The target is a MmcQ/YjbR family DNA-binding protein from Bacteroidales, and the binder is a 65-residue minibinder.

Target sequence: MDIEALRDYCLSKGLATECFPFDETTLVFKVGSKMFAWVDLENPEWVILKSDPDEAIDLRDRYADILPAYHMNKKHWIQVRLEGGVPARVLKELVDCSYRLVIAKMTRKERMSLFPDGKYF
Starting binder sequence: QKKLSEEEREVFERIFDEFKNQFPEFGDDLRDFLLHKFKFYLDEGIPPEEIEEILKERFRRKRRQ

A model of the two together, with the target as the first chain:
């Protein structure tokens, strides 16, 4: 799965937007004010995603191209090599997991404001 | 998962304080992003003071008068 296909998939998520918040080479995907994926376009072989550590353990054991991203908080960021050994369906699943994790950390008020029926995909 | 030295942390906190004023819309995500970049440069062997100059030069928001 290449970077253009990744971009298209991230933007297909409900209320997802893209921005270059710091410079022309830092591509960020967010829902509301929260980042769920990002790519440094000067090093575009990796996408950075939030991950649940328990769900990611099996995938990291199976795929050399899924690595932990170094990170200070208890939320686990991972990095996934684009156009490597990770199937497109697995990368899309990881994007979906990151998107859901970000929404789950929102306040109930913000989440209900963005998704009043409680559904987000 | 390498903790920052006291010197490295002091430099990082100085960078974060400057950038949080320029990018208030990102809140906690800004800290995670900057720390990730800071640690990548440390792993490449770049001294903290040089990392500070690199980040300030590359990520400077254009000011309005």
């Amino acid at each position: 799965m290449d970077i253009e296909a990744l971009r298209d998939y991230c933007l297909s998520k409900g209320l997802a937007t893209e921005c270059f918040p710091f410079d022309e080479t830092t591509l960020v995907f967010k829902v509301g004010s929260k980042m769920f994926a990002w790519v440094d376009l000067e090093n575009p072989e990796w996408v950075i995603l939030k991950s649940d550590p328990d769900e990611a353990i099996d995938l990291r054991d199976r795929y050399a191209d899924i690595l932990p991203a170094y990170h200070m908080n208890k939320k686990h960021w991972i990095q996934v090599r684009l156009e490597g050994g990770v199937p497109a369906r697995v990368l899309k699943e990881l994007v979906d997991c990151s998107y859901r994790l970000v929404i789950a950390k929102m306040t109930r008020k913000e989440r209900m404001s963005l998704f009043p029926d409680g559904k987000y995909f | 998962q390498k903790k920052l030295s006291e010197e490295e942390r002091e430099v990082f906190e100085r960078i974060f304080d400057e950038f949080k004023n320029q990018f208030p819309e990102f809140g906690d995500d800004l800290r995670d992003f900057l720390l990730h970049k800071f640690k990548f440069y440390l792993d490449e062997g770049i001294p903290p003071e040089e990392i500070e100059e690199i980040l300030k030069e590359r990520f400077r928001r254009k000011r309005r008068q």

Every structure here is computed, and so is every effect on binding, which is judged from how a structure prediction model rates the interface; nothing has been measured.

The first variant is F23I/K37F/F40L, with one edit in a loop and two on helix 2 of the binder. It is predicted to leave the stability of the complex about unchanged, so the parent sequence stays as it is. Neither binder is placed on the target with confidence, so the contacts cannot say why, and the result teaches little about these three positions.

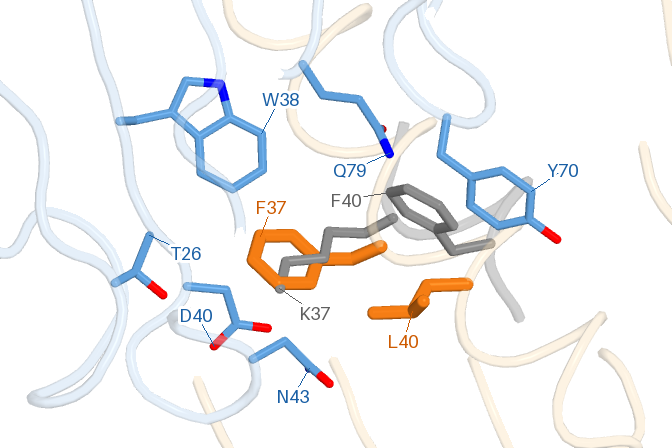
Close-up of K37F and F40L, with the old side chains in gray, the new ones in orange and target residues including Trp38, Asp40 and Asn43 in blue. Throughout, dashed lines are the polar contacts of just the one model drawn; the text goes by what most predictions agree on, which may be fewer bonds.

The next variant, Q1S, shortens the polar side chain at the binder's first residue, in a loop. It is predicted to be neutral for the complex, and the parent sequence is kept. Again there is no reliable placement before or after the edit, so no contact can be credited or blamed.

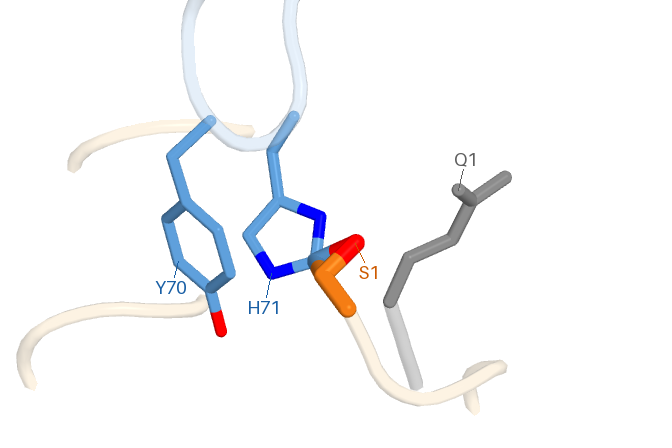
Close-up of Q1S, with the old binder laid onto the new pose and target residues Tyr70 and His71 drawn.

F59L replaces an aromatic residue on helix 3 with a smaller aliphatic one. This single edit is predicted to stabilize the complex strongly, and it is carried forward. Leu59 now rests against the target's Phe22, in a pose that can be read. What Phe59 did beforehand is unknown, so the contacts show a good hydrophobic match for leucine but not why phenylalanine does worse.

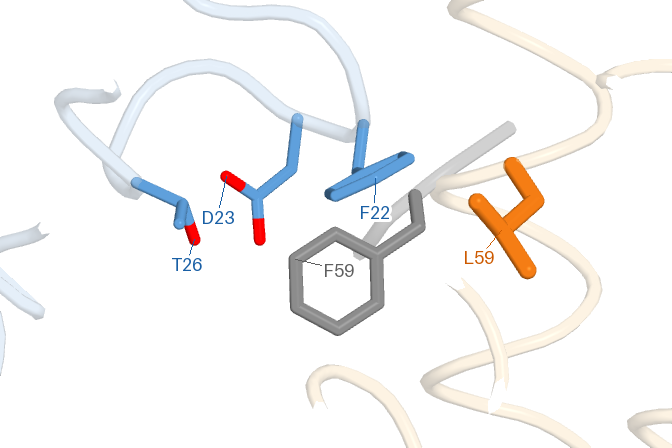
Close-up of F59L beside target residues Phe22, Asp23 and Thr26.

The variant E25Y/F26S/F40L changes two neighboring loop residues and one on helix 2. It is predicted to destabilize the complex, and the parent sequence stands. Phe26 had packed against the target's Pro21, Phe22 and Met35, while Ser26 makes no lasting contact, probably because it is too small and polar for that greasy surface. Tyr25 gains Pro21 and Lys30 but gives up a backbone hydrogen bond to Ser33, and Leu40 only grazes Asp40 and Asn43, where Phe40 packed on Asn43. The binder's Asp29 also loses its links to Met35 and Lys50. The three edits cannot be separated.

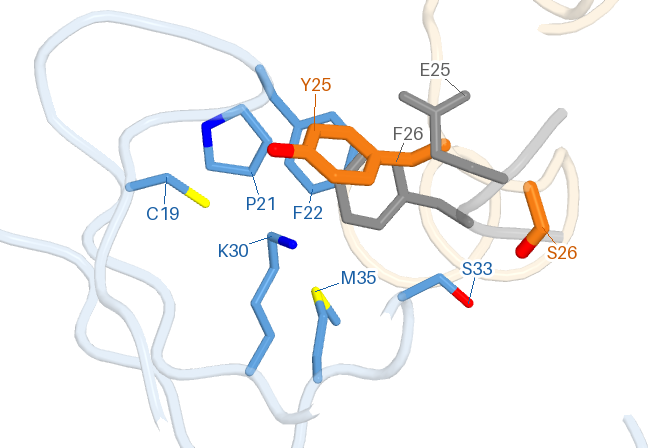
Close-up of F26S and E25Y, with target residues Pro21, Phe22, Lys30, Ser33 and Met35 among those drawn.

K39E/R58D turns two positive side chains negative, one on helix 2 and one on helix 3. It is predicted to destabilize the complex strongly and is not kept. Arg58 had formed salt bridges with the target's Asp23 and Glu42, whereas Lys39 made only slight contact with Tyr70. The variant has no confident placement, but an aspartate facing two acidic residues would be expected to repel them. The share due to K39E is unknown.

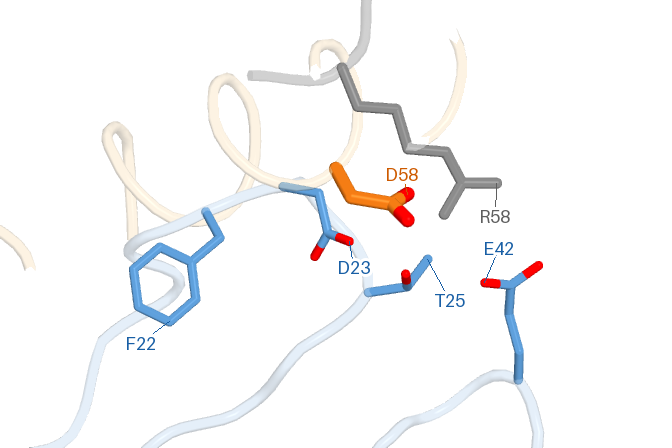
Close-up of R58D, with the variant laid onto the earlier design's pose and target residues Asp23 and Glu42 among those drawn.

R31P/F33I/Y41I places three edits along helix 2. The variant is predicted to destabilize the complex strongly, leaving the parent sequence in place. Before the change, Arg31 lay against the target's Met72, Phe33 against Phe22 and Thr26, and Tyr41 hydrogen-bonded to Glu42. Afterwards no contact can be read with confidence. Proline commonly disrupts helices, which is one likely cause, but the other two edits may contribute.

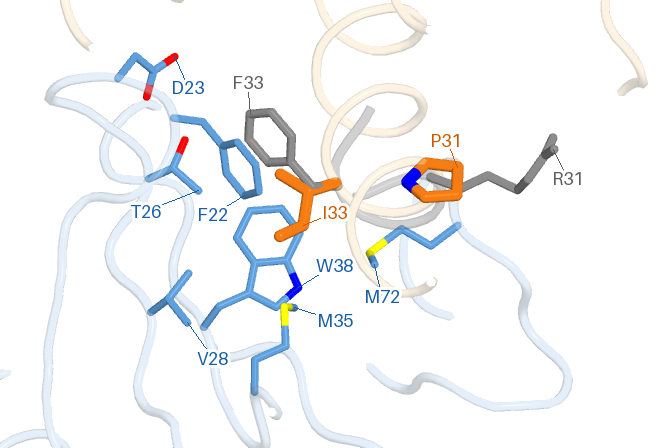
Close-up of F33I and R31P near target residues Phe22, Thr26, Trp38 and Met72.

F26L/D29Q/D32F alters the loop and two acidic residues on helix 2. It is predicted to destabilize the complex strongly and is set aside. Asp29 had held Lys50 and Lys75 of the target through salt bridges and hydrogen-bonded to the backbone of Met35; Gln29 only packs on Met35. Asp32 had paired with Lys75 and hydrogen-bonded to Trp77, whereas Phe32 moves to Met35 and Met72. Leu26 keeps just Pro21 of its three partners. New hydrophobic contacts made by Phe33 do not compensate, and the lost negative charge is a plausible reason.

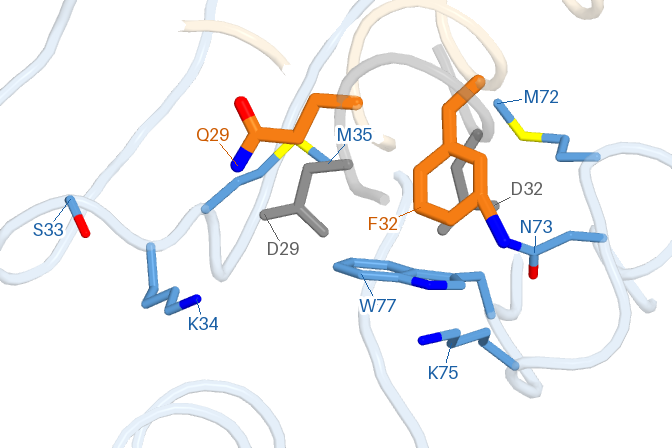
Close-up of D32F and D29Q, with target residues Met35, Met72, Lys75 and Trp77 among those drawn.

H36Y/K39R works on one stretch of helix 2. It is predicted to stabilize the complex, and both edits are carried forward. His36 already touched the target's Trp38, Asp40 and Ile48 and hydrogen-bonded to Asp40. Tyr36 keeps those three neighbors, adds His71 and Met72, and hydrogen-bonds to Asn43 instead. Arg39 settles on His71, where Lys39 made only slight contact with Tyr70. The larger aromatic surface of tyrosine may help, though the two edits are not tested apart.

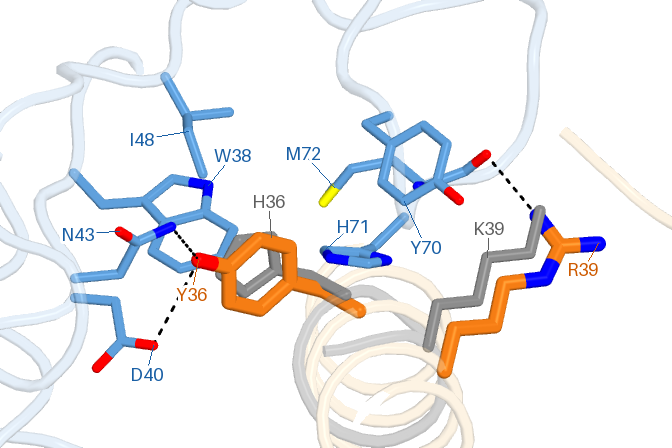
Close-up of H36Y and K39R among target residues Trp38, Asp40, Asn43, Ile48 and His71.

F26Y/F33W/K62A combines a loop edit with one on helix 2 and one on helix 3. The complex is predicted to be stabilized, and all three edits join the parent sequence. Tyr26 keeps the partners of Phe26 and adds Lys30 of the target, including a hydrogen bond. Trp33 still covers Phe22, Thr26 and Trp38, now with a hydrogen bond to Thr26. Ala62 retains only Phe22, losing Lys62's hydrogen bond to the backbone of Phe20 and its contacts with Pro21 and Asp23. Aromatic groups that also offer polarity seem to suit this mixed surface, but no single edit can claim the gain.

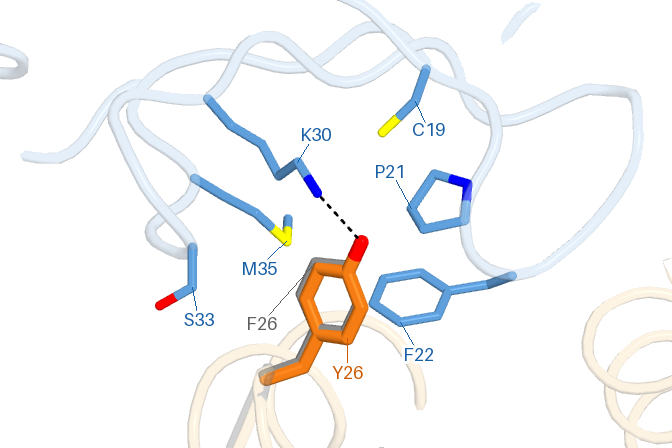
Close-up of F26Y, with target residues Pro21, Phe22, Lys30 and Met35 among those drawn.

F23W/L30F/Y36F swaps three hydrophobic or aromatic residues for others. It is predicted to destabilize the complex strongly, and the parent sequence remains. Trp23 keeps Phe22 and gains a hydrogen bond to the backbone of Pro21, and Phe30 keeps Phe22 as well. Phe36, however, retains only Trp38, losing Asp40, Ile48, Tyr70 and the hydrogen bond to Asn43. The missing hydroxyl is the likeliest weakness, although the edits come together.

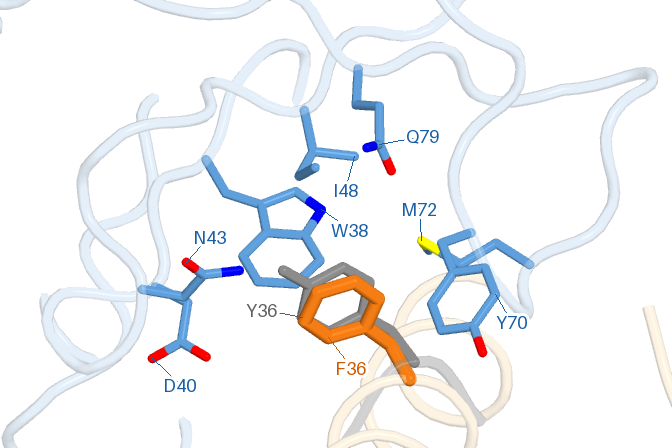
Close-up of Y36F, with target residues Trp38, Asp40, Asn43, Ile48 and Tyr70 among those drawn.

L35K, a single edit, puts a charge on helix 2. It is predicted to leave the complex about as stable as before, and the parent sequence is retained. Leu35 packed on the target's Met72, while Lys35 lightly meets His71. Elsewhere, Asp32 loses its salt bridge with Lys75 and Tyr36 its backbone hydrogen bond to Tyr70, while Arg39 gains His71. The contacts do not fully explain why the balance is even.

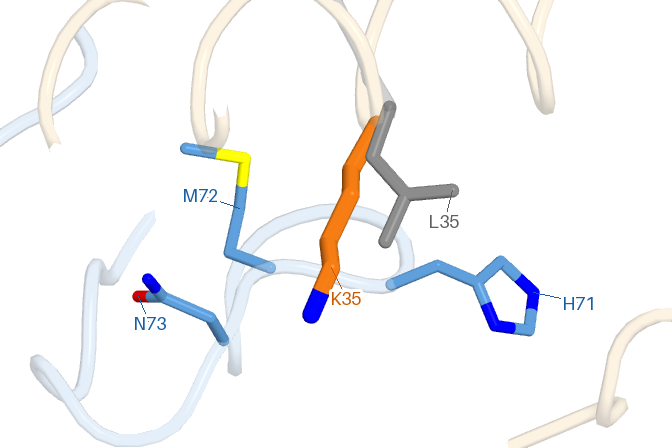
Close-up of L35K beside target residues His71, Met72 and Asn73.

D32E/Y36N changes two helix 2 residues that both touch the target. It is predicted to destabilize the complex and is not carried forward. Glu32 keeps the negative charge but loses both Lys75 and Trp77, hydrogen-bonding to the backbone of Asn73 instead; its extra length may misplace the charge. Asn36 holds Trp38 and reaches His71 and Met72, but gives up Asp40, Ile48, Tyr70 and the hydrogen bond to Asn43.

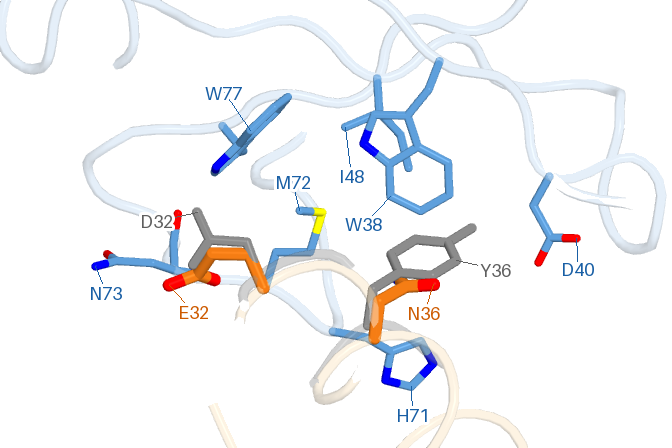
Close-up of Y36N and D32E, with target residues Trp38, Asp40, Asn73 and Trp77 among those drawn.

W33Q/Y41M/A62I touches helix 2 twice and helix 3 once. It is predicted to destabilize the complex strongly, so the parent sequence stays. Trp33 had packed on the target's Phe22, Thr26 and Trp38, Tyr41 had hydrogen-bonded to Glu42, and Ala62 had rested on Phe22. None of the replacements has a trustworthy position. Losing a large aromatic at 33 is a reasonable suspect, but not an isolated one.

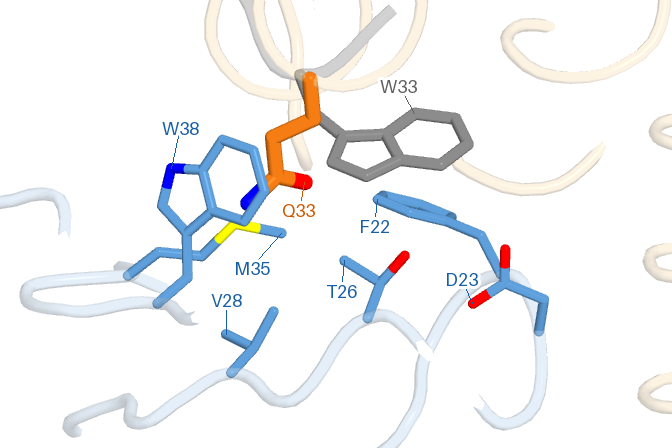
Close-up of W33Q near target residues Phe22, Thr26 and Trp38.

K37M/Y41F removes a charge and a hydroxyl from helix 2. The variant is predicted to destabilize the complex strongly and is dropped. Lys37 had formed salt bridges with the target's Asp40 and Glu42; Met37 merely brushes Trp38. Phe41 loses the hydrogen bond to Glu42 and finds no stable partner. An uncharged pair is probably a poor answer to this acidic patch.

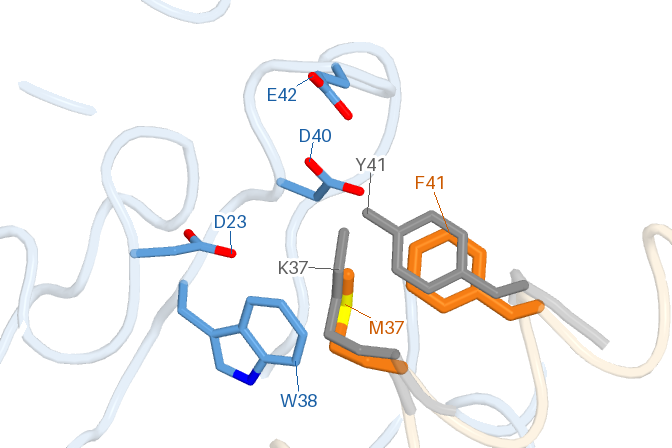
Close-up of K37M and Y41F beside target residues Asp23, Trp38, Asp40 and Glu42.

W33L/R39H makes two helix 2 side chains smaller. It is predicted to destabilize the complex strongly, and the parent sequence holds. Leu33 still packs on the target's Phe22, Thr26 and Trp38 but lacks the hydrogen bond to Thr26. His39 actually gains contact with Tyr70 and His71. Tyr36 loses its hydrogen bonds to Asn43 and Tyr70, and Asp32 its salt bridge with Lys75. The smaller, nonpolar leucine may fill the site less well, but the contacts do not settle which edit matters more.

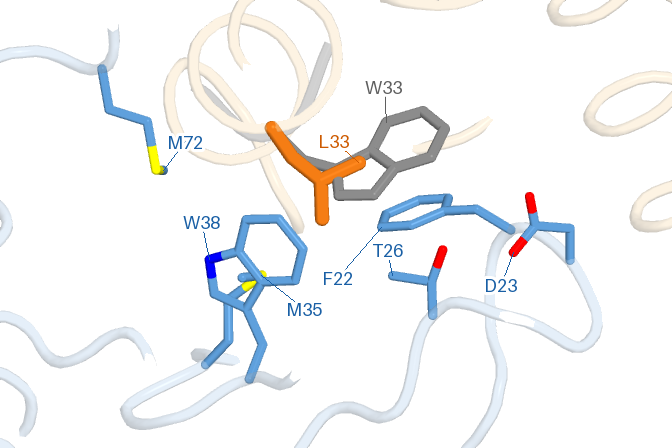
Close-up of W33L, with target residues Phe22, Thr26 and Trp38 among those drawn.

Q1I/D29H/Y36F spans the first loop and helix 2. It is predicted to destabilize the complex strongly, and the parent sequence is unchanged. Gln1 had packed on the target's Tyr70 and His71, with a hydrogen bond to His71; Ile1 just skims Asn73. His29 loses the salt bridge with Lys50 and the hydrogen bond to Met35's backbone. Phe36 keeps Trp38, Asp40 and Ile48 but not Asn43 or Tyr70. Lost polar partners are the shared theme, with no way to divide the blame.

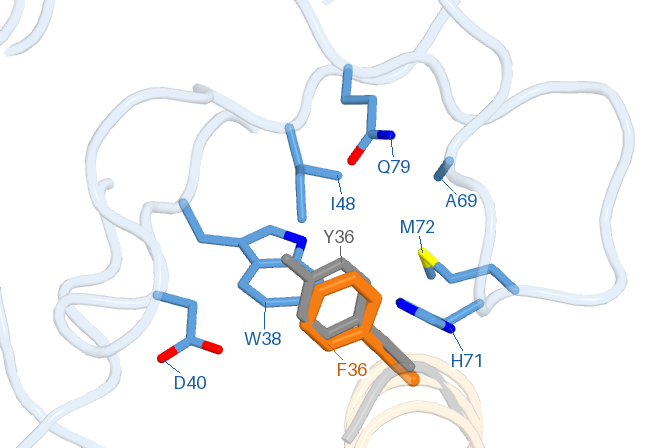
Close-up of Y36F, with target residues Trp38, Asp40, Ile48 and His71 among those drawn.

The best design overall is therefore the parent sequence carrying F59L, H36Y/K39R and F26Y/F33W/K62A. Compared with the starting binder, it is predicted to form a far more stable complex, with a confident interface.

Final binder sequence: QKKLSEEEREVFERIFDEFKNQFPEYGDDLRDWLLYKFRFYLDEGIPPEEIEEILKERLRRARRQ

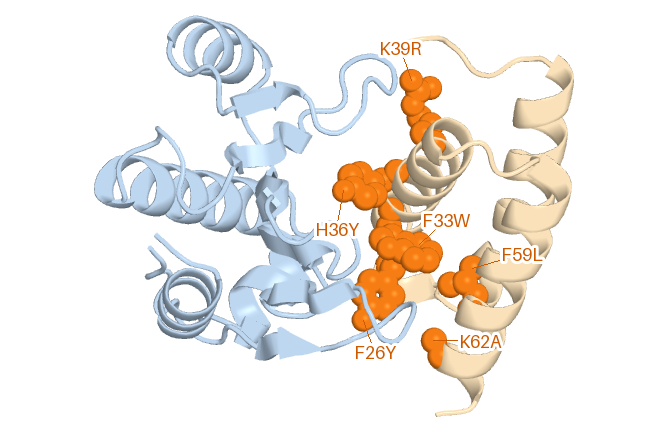
The whole final complex, with the target in pale blue, the binder in pale orange and the side chains that differ from the start as orange spheres.

For this target, the predictions favor a binder whose helix 2 carries most of the interface, supported by a loop and helix 3. Around the target's Pro21, Phe22, Thr26, Met35 and Trp38, they favor large aromatics at 26 and 33, with Tyr26 and Trp33 in the best design; serine or leucine at 26, and isoleucine, glutamine or leucine at 33, appear only in weaker variants. Leu59 has the clearest support, since its edit was tested alone. Tyr36 looks valuable for both its ring and its hydroxyl, as phenylalanine and asparagine there always accompany losses.

Charge should complement the target: acidic Asp29 and Asp32 toward Lys50 and Lys75, basic Lys37 and Arg58 toward Asp23, Asp40 and Glu42. Glu32 fares poorly alongside Y36N, so charge without the right size may not be enough. Tyr41 is probably worth keeping for its hydrogen bond to Glu42. Position 35 appears tolerant, accepting leucine or lysine. The things to avoid are reversed charge at 58, lost charge at 29, 32 or 37, and proline within helix 2, though most of these warnings come from edits made together and remain provisional.